The binder covers a mixed surface on a bacterial carbon monoxide dehydrogenase, or possibly one domain of it. On one side, two strands are joined by a glycine-proline turn. On the other, helical segments expose leucine, proline and isoleucine. Charged side chains border this largely nonpolar patch.

Target sequence: MKLENRCLVPASMDKAWALLLDIPQVAPCIPGVQDVESDGENQFKAVMQVRVGPVRLNFSGTINILEQDREKGEAHFHVEAADRKVGGSIRADMTMQLNELSADESELVIVTDTVFMGKIGELGQPIIRRKAKSTLEDFAKNLAKQV

Starting binder, a 94-residue minibinder: SAMEEAKKQLSGYKSMFDGMSEDQKKLTELYRSFLQEYLKDFIEKNGSVTEDELFEIMDKALQKANKGKKDGFFKNVDFDKDDFDFDIDKFFNQ

Modelled complex:
């Protein structure tokens, strides 16, 4: 499942970049994400409670910073998470592109490619896609408030 | 298609069911029951369902199920049976 979202970050390129790489500050901007802890260089653990229709999922997993290039304004992340009780897992590759619009305004482009494994597929692709889109929109709103 | 997603919503969750809490099981069973009723009524009147109409019906069913759970409306309902094994193809082909 591939999704793209664009949002404005009311901050300079340098401030926006520093925020994006501060995973303990940024990850909780995703609804339901908690308990973000460093687990080594460029690796973090977190939990996420998600409601999809009548189903409540409790994911636990890792966030890895695979690449970061400040000159290009580009960062790549890999996420792996699972819900042990209802059974299912996700793998996501994320590319974040940060573009300068002005001295005080940046644009963030997020491209995700997510694979849903196990029992999660029974929820249905349209409902998962609707939830993923709304989650990404809420992330963008919450991120803009951090600056 | 919207019809294929409707079938998944009516038949889904079976493999996840045993991993759910009792409250989650009750919510899921109430949701499925209301969804089946609302989809049947809608398709009988309109002949088909679009994806947007399916989402509206699903939201209505979920809202009803949450209210029923809150109000303790669980009387005489056993959702541990294979209600999700209901023959959906037969239902939609009538």
């Amino acid at each position: 499942m591939k999704l793209e979202n664009r949002c404005l970050v009311p901050a300079s390129m340098d401030k926006a970049w520093a925020l994006l790489l501060d995973i303990p500050q940024v990850a909780p901007c995703i609804p339901g994400v908690q308990d973000v802890e460093s687990d080594g260089e460029n690796q973090f653990k977190a939990v996420m409670q998600v409601r999809v229709g009548p189903v409540r999922l409790n994911f636990s997993g890792t966030i890895n910073i695979l690449e970061q290039d400040r000159e290009k304004g580009e960062a790549h992340f890999h996420v792996e998470a699972a819900d042990r009780k209802v059974g299912g897992s996700i793998r996501a590759d994320m590319t974040m592109q940060l573009n300068e619009l002005s001295a005080d305004e940046s644009e963030l482009v997020i491209v995700t490619d997510t694979v849903f494994m196990g029992k999660i597929g029974e929820l249905g692709q349209p409902i998962i896609r609707r939830k993923a889109k709304s989650t990404l929109e809420d992330f963008a709103k919450n991120l803009a408030k951090q600056v | 298609s919207a019809m294929e997603e409707a079938k998944k919503q009516l038949s889904g969750y079976k493999s996840m069911f045993d991993g759910m809490s009792e409250d989650q099981k009750k919510l899921t069973e109430l949701y499925r029951s209301f969804l089946q009723e609302y989809l049947k009524d809608f398709i009988e009147k309109n002949g088909s369902v679009t994806e947007d109409e399916l989402f509206e019906i699903m939201d209505k069913a979920l809202q009803k199920a949450n209210k029923g759970k809150k109000d303790g409306f669980f009387k005489n309902v056993d959702f541990d049976k294979d209600d999700f094994d209901f023959d959906i193809d037969k239902f939609f082909n009538q």

All structures and outcomes described here come from computation, and none has been measured in the laboratory.

The binder meets the target mainly through its first three helices. Each step makes one or more replacements in the reference, meaning the best design so far, and is compared with it. The starting design is the first reference.

## Step 1: Met16Asp

Binder Met16, in helix 1, rests against the target's Val86, Lys119 and Leu123. Replacing it with aspartate reduces predicted binding, and the model cannot place the variant reliably. A short, charged side chain probably cannot substitute for methionine among these hydrocarbon surfaces, even with a lysine nearby.

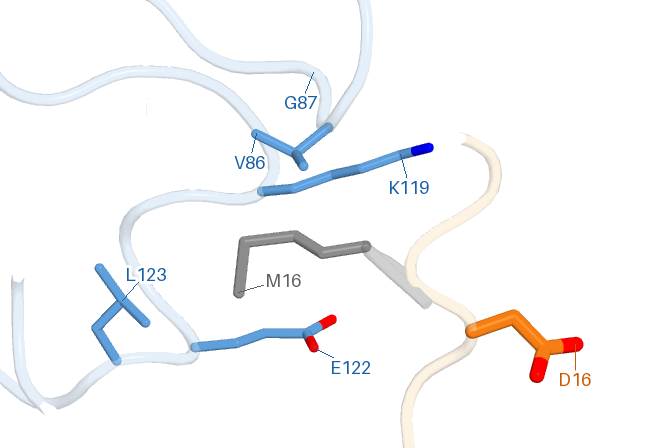
Met16Asp, laid onto the reference pose near target Val86, Lys119 and Leu123, with the old side chain gray, the new one orange and target residues blue. The close-ups each come from a single predicted structure, whose polar contacts are dashed; some don't hold up in repeat predictions, and the text doesn't count them.

## Step 2: Glu5Asn and Asp59Gly

In the binder, Glu5 of helix 1 lies against target Pro126, and Asp59 of helix 3 forms a salt bridge with target Arg130. The double variant underperforms in silico and has no dependable pose. Glycine cannot keep the salt bridge and tends to destabilize helices, but either replacement could be responsible.

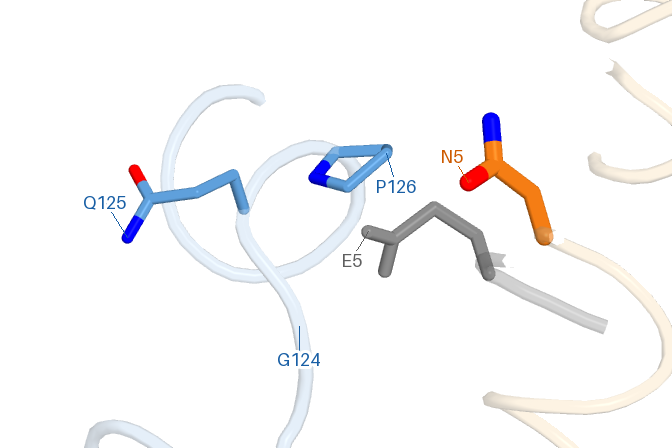
Glu5Asn beside target Gly124, Gln125 and Pro126.

## Step 3: Glu5Thr

Binder Glu5, the neighbor of target Pro126, now changes alone. Predicted binding is improved, and the variant becomes the reference. Thr5 keeps the proline contact and also reaches target Ile127. Its compact, methyl-bearing side chain plausibly suits this nonpolar spot better than a carboxylate does.

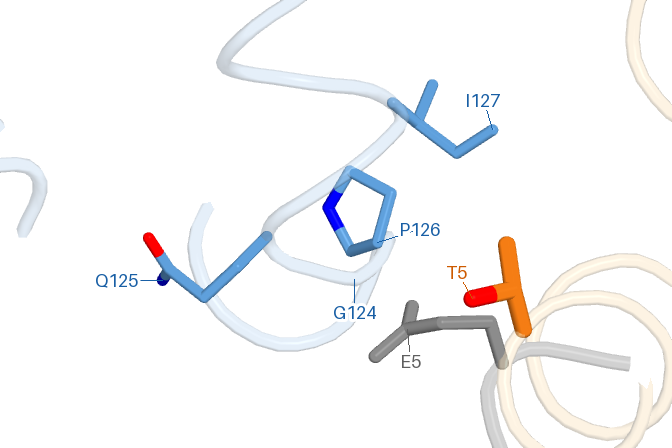
Glu5Thr with target Pro126 and Ile127.

## Step 4: Gln9Ala and Lys70Glu

Binder Gln9, in helix 1, hydrogen-bonds to the backbone of target Leu123 and touches target Ile127. Binder Lys70, in helix 3, has no lasting contact with the target. Together the replacements are expected to enhance affinity, and both are carried forward.

Ala9 gives up the hydrogen bond but stays against Ile127, while Glu70 remains out of contact. Binder Tyr13 now meets target Val52 and hydrogen-bonds to its backbone. A smaller residue at position 9 may let helix 1 settle more snugly, although neither replacement is tested alone.

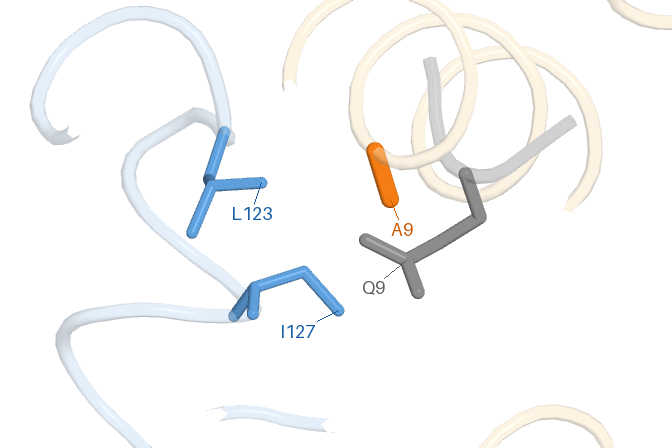
Gln9Ala next to target Leu123 and Ile127.

## Step 5: Met16Asn and Asp59Glu

In the current reference, binder Met16 touches the target's Val55, Val86, Lys119 and Leu123, and binder Asp59 pairs with target Arg130. This variant is far less likely to bind, by the model, and its position on the target is uncertain. Glutamate preserves the charge, whereas asparagine removes nonpolar bulk, so position 16 is the more natural suspect. The longer acid could still contribute.

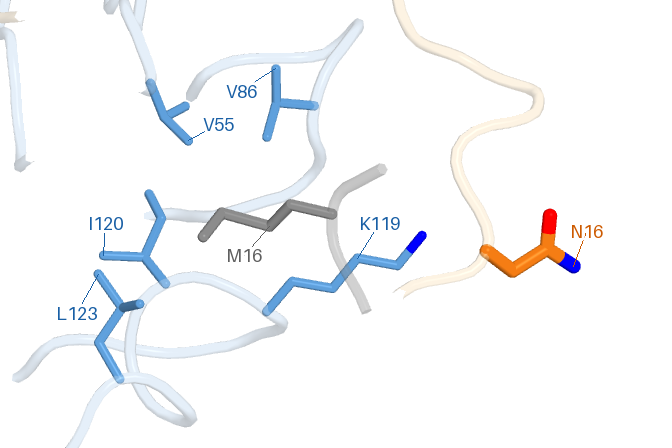
Met16Asn, laid onto the reference pose among target Val55, Val86, Lys119 and Leu123.

## Step 6: Asp59Asn and Asn66Ile

Both positions lie in the binder's helix 3, where Asp59 bridges to target Arg130 and Asn66 only grazes target Arg51. Predicted binding is sharply reduced, with no trustworthy pose. Asparagine lacks the charge for a salt bridge, and isoleucine offers an arginine no polar partner. Their separate effects are unknown.

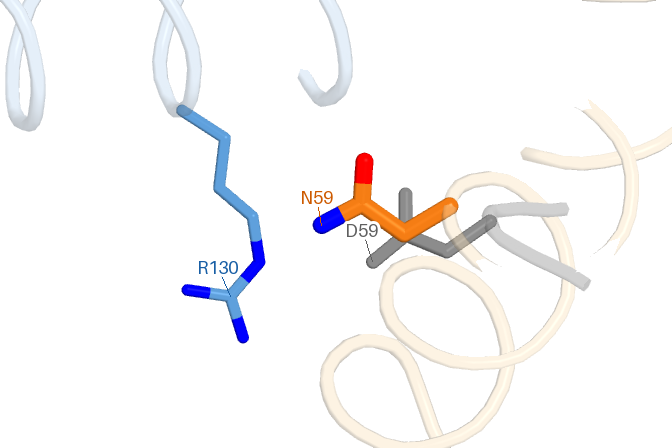
Asp59Asn facing target Arg130.

## Step 7: Tyr31Val

Binder Tyr31, in helix 2, leans on Pro54 in the target's turn. With valine there, the design underperforms badly in silico and cannot be positioned with confidence. Aromatic rings stack well against proline, and valine is probably too short to cover it. Valine is also less comfortable in a helix.

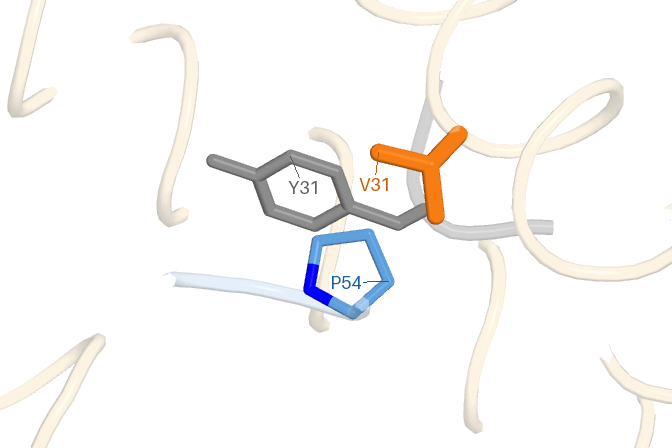
Tyr31Val beside target Pro54.

## Step 8: Phe55Gly

From helix 3, binder Phe55 spans the target's Pro126, Ile127 and Arg130. Removing its side chain is expected to reduce affinity greatly, and no reliable complex emerges. The likely costs are the loss of a broad nonpolar surface and a more flexible binder helix.

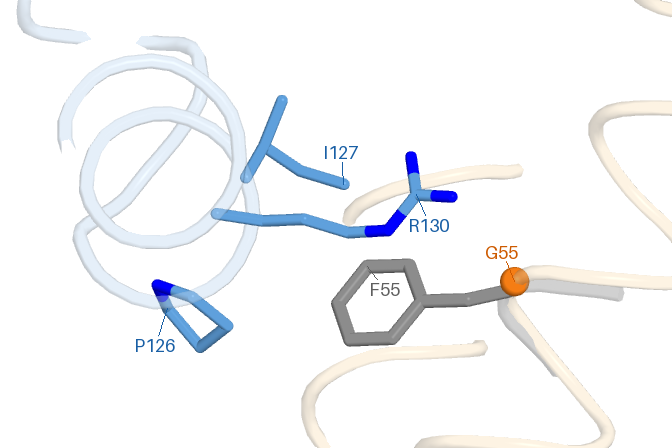
Phe55Gly, laid onto the reference pose by target Pro126, Ile127 and Arg130.

## Step 9: Ala9Trp

Binder Ala9 makes a modest contact with target Ile127. The tryptophan variant is less likely to bind, by the model.

Trp9 reaches the target's Val52, Gly53, Pro54, Leu123 and Ile127, and binder Gln24 gains a hydrogen bond to the Pro54 backbone. However, binder Tyr13 loses its hold on Val52 and Pro54. The large ring seems to compete for space the tyrosine was using, so a residue that touches more need not make a better interface.

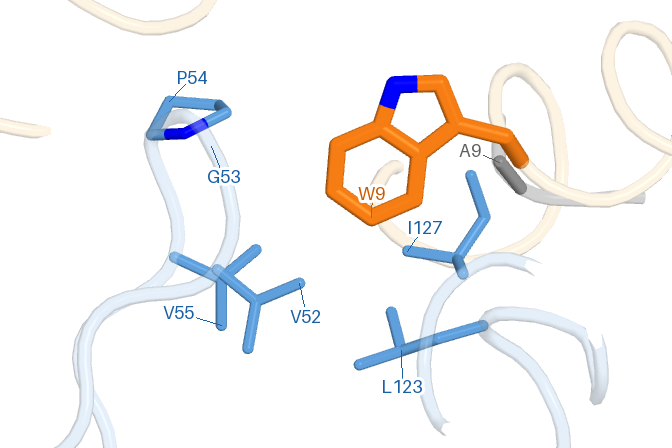
Ala9Trp among target Val52, Gly53, Pro54, Leu123 and Ile127.

## Step 10: Met16Tyr

Here tyrosine replaces the binder methionine nestled among target Val55, Val86, Lys119 and Leu123. Predicted binding falls steeply, and the pose is unresolved. Taken with the aspartate and asparagine variants, this suggests that the site needs a flexible nonpolar chain, which a rigid ring with a hydroxyl cannot imitate.

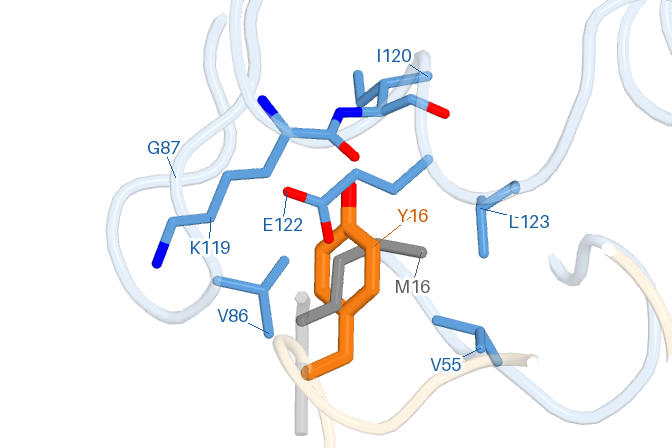
Met16Tyr surrounded by target Val55, Val86, Lys119 and Leu123.

## Step 11: Glu51Trp

Binder Glu51, near the start of helix 3, touches target Pro126. Tryptophan in its place is expected to reduce affinity substantially. Trp51 still meets the proline but finds no new partner, and binder Phe55 slips off target Ile127. Crowding is possible, though these small contact changes do not explain so large an effect.

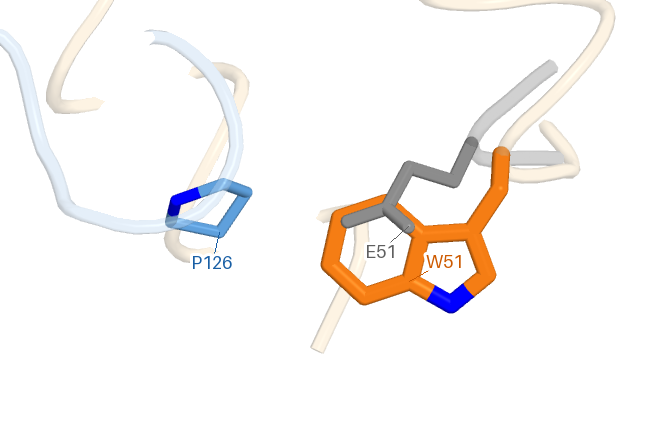
Glu51Trp against target Pro126.

## Step 12: Gln24Lys

Binder Gln24, in helix 2, hydrogen-bonds to the backbone of target Arg56 in the current reference. The lysine variant underperforms by a wide margin in silico, and the model finds no convincing placement. Lysine can donate hydrogen bonds but cannot accept them as an amide does, and its positive charge may be repelled by the arginine.

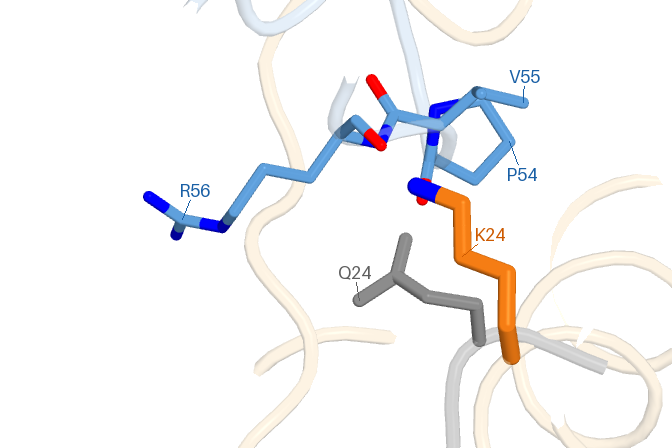
Gln24Lys, laid onto the reference pose near target Pro54, Val55 and Arg56.

## Step 13: Tyr13Lys

Binder Tyr13 sits among the target's Val52, Pro54, Val55 and Leu123, with a hydrogen bond to the Val52 backbone. Lysine makes the design much less likely to bind, by the model, and leaves its pose in doubt. The ring links the target's turn to its helical side, and lysine would probably fill that space poorly while bringing a charge into nonpolar surroundings.

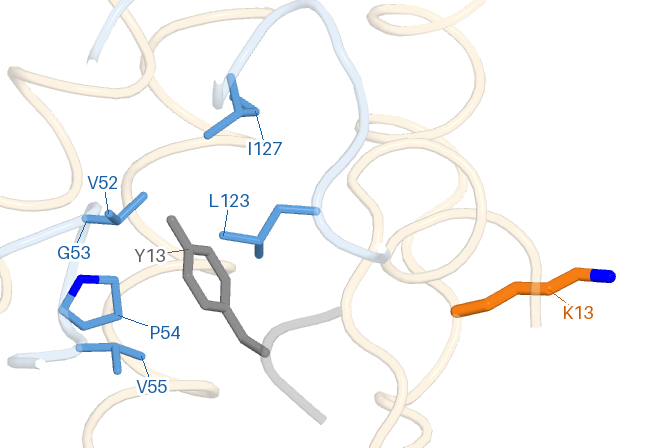
Tyr13Lys, laid onto the reference pose among target Val52, Pro54, Val55 and Leu123.

## Step 14: Asn66Asp

Binder Asn66, in helix 3, makes only glancing contact with target Arg51. The aspartate variant outperforms the reference in silico and takes its place.

Asp66 forms a salt bridge with Arg51, and binder Leu62 now also rests against that arginine. Adding charge with almost no change in shape probably accounts for the gain. It comes even though binder Tyr13 loses its hydrogen bond to target Val52 and binder Leu27 eases away from target Pro54.

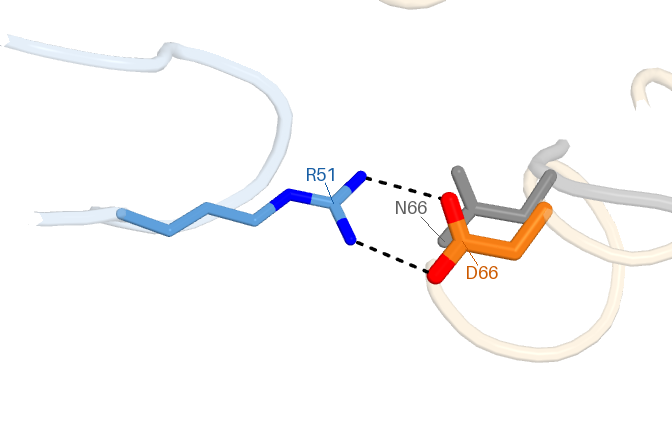
Asn66Asp facing target Arg51.

## Step 15: Lys64Met and Asp78Asn

Neither Lys64, in the binder's helix 3, nor Asp78, in a binder loop, makes sustained contact with the target. Predicted binding is essentially unchanged, and the replacements are not kept. The new side chains also stay clear of the target. Binder Tyr13 regains its hydrogen bond to target Val52, which suggests that this bond is not decisive.

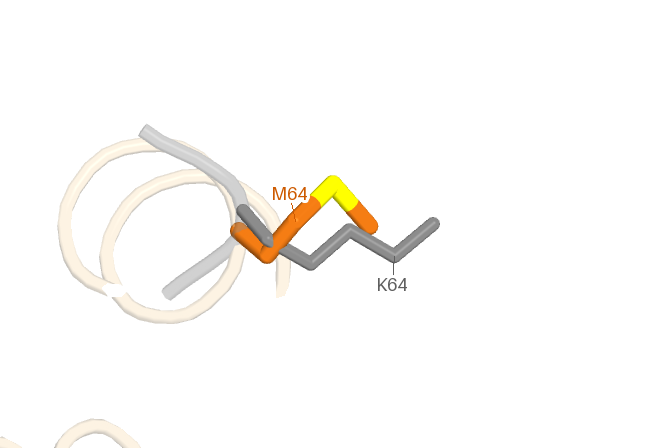
Lys64Met, with no target residue close enough to be drawn.

## Step 16: Leu27Glu and Thr28Gln

In the binder's helix 2, Leu27 brushes target Arg51 and Pro54, while Thr28 lies against Pro54. The pair is expected to reduce affinity severely.

Glu27 forms salt bridges with target Arg51 and Arg56, and Gln28 keeps the proline contact, so the contacts alone do not explain the result. Losing leucine may weaken the binder's own packing, or the added polar groups may be costly to shield from water. Neither replacement can be singled out.

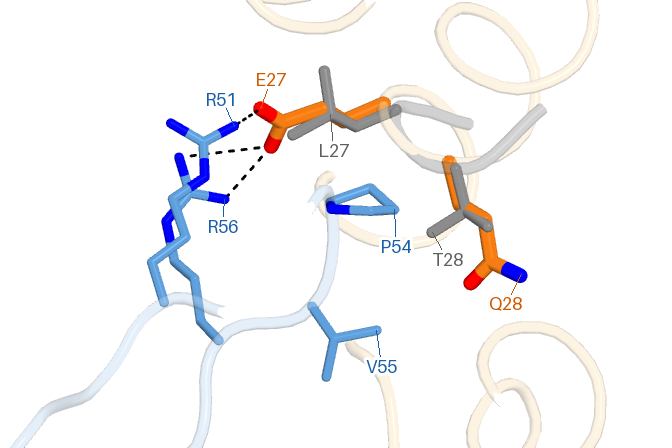
Leu27Glu and Thr28Gln near target Arg51, Pro54 and Arg56.

## Step 17: Gly12Glu and Phe55Tyr

Binder Gly12, in helix 1, lightly touches target Glu122 and Leu123, and binder Phe55 now rests on target Pro126 and Arg130. Predicted binding is greatly reduced, and the model settles on no clear pose. Glu12 would add bulk and negative charge near Glu122, while Tyr55 would add a hydroxyl to a nonpolar contact. Either or both could be at fault.

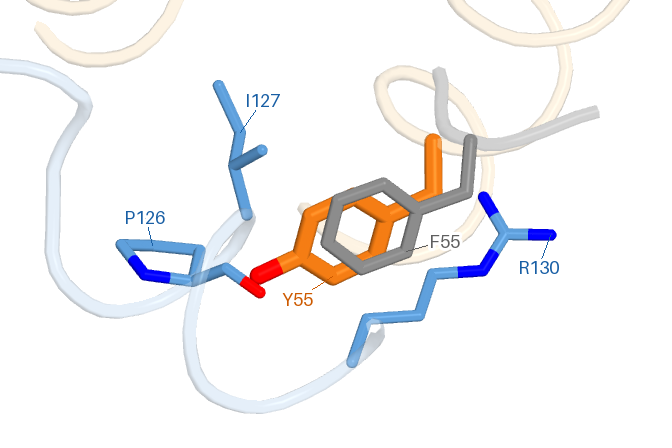
Phe55Tyr by target Pro126, Ile127 and Arg130.

## Step 18: Lys8Phe

Binder Lys8, in helix 1, lies over target Gly124. With phenylalanine there, the design underperforms in silico. The ring covers target Leu123, Gly124 and Pro126, and binder Leu27 returns to target Pro54. Meanwhile, binder Ala9, Tyr13 and Glu51 lose contact with target Ile127, Val52 and Pro126, respectively. As in step 9, extra bulk on helix 1 appears to displace existing contacts.

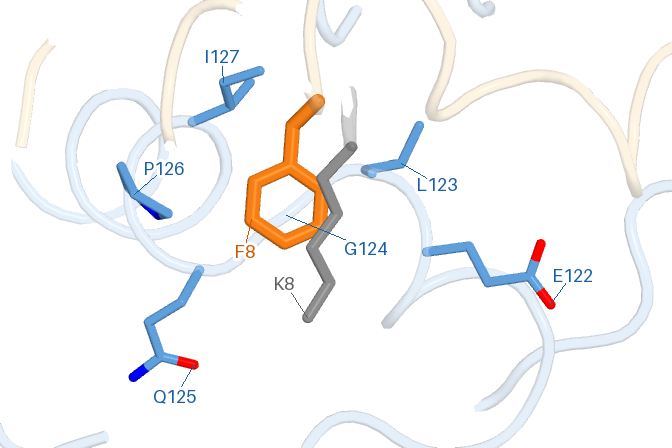
Lys8Phe over target Leu123, Gly124 and Pro126.

## The final design

The best design overall is the reference from step 14, carrying Glu5Thr, Gln9Ala, Asn66Asp and Lys70Glu. It far outperforms the starting design in silico, and its interface is modelled with confidence.

Final sequence: SAMETAKKALSGYKSMFDGMSEDQKKLTELYRSFLQEYLKDFIEKNGSVTEDELFEIMDKALQKADKGKEDGFFKNVDFDKDDFDFDIDKFFNQ

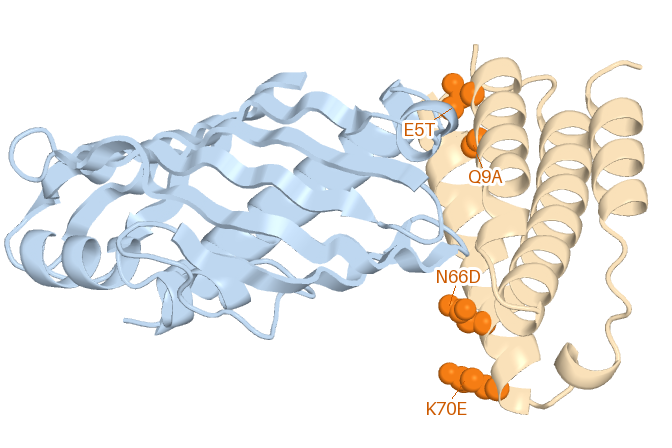
The whole final complex, with the target pale blue, the binder pale orange and side chains that differ from the start as orange spheres.

## What this target wants from a binder

The predictions favor a closely fitted nonpolar center. On the binder, that means flexible Met16 against target Val55, Val86, Lys119 and Leu123, together with aromatic rings: Tyr13 between target Pro54 and Leu123, Tyr31 on Pro54, and Phe55 over target Pro126 and Arg130. Compact side chains at binder positions 5 and 9 are favored beside target Ile127, although the gain with Ala9 is seen only together with Glu70.

Around this center, the predictions favor binder Asp66 opposite target Arg51 and the amide of binder Gln24 near the backbone of target Arg56. Binder Asp59 also seems worth keeping for its salt bridge to target Arg130, though it is never replaced alone.

The model disfavors charged or small polar residues in the center, shrinking the rings at binder positions 31 and 55, lysine at position 24, and large aromatics at positions 8, 9, 16 and 51. A new contact, even a salt bridge, does not guarantee better predicted binding, so each replacement should be judged by its effect on the whole interface.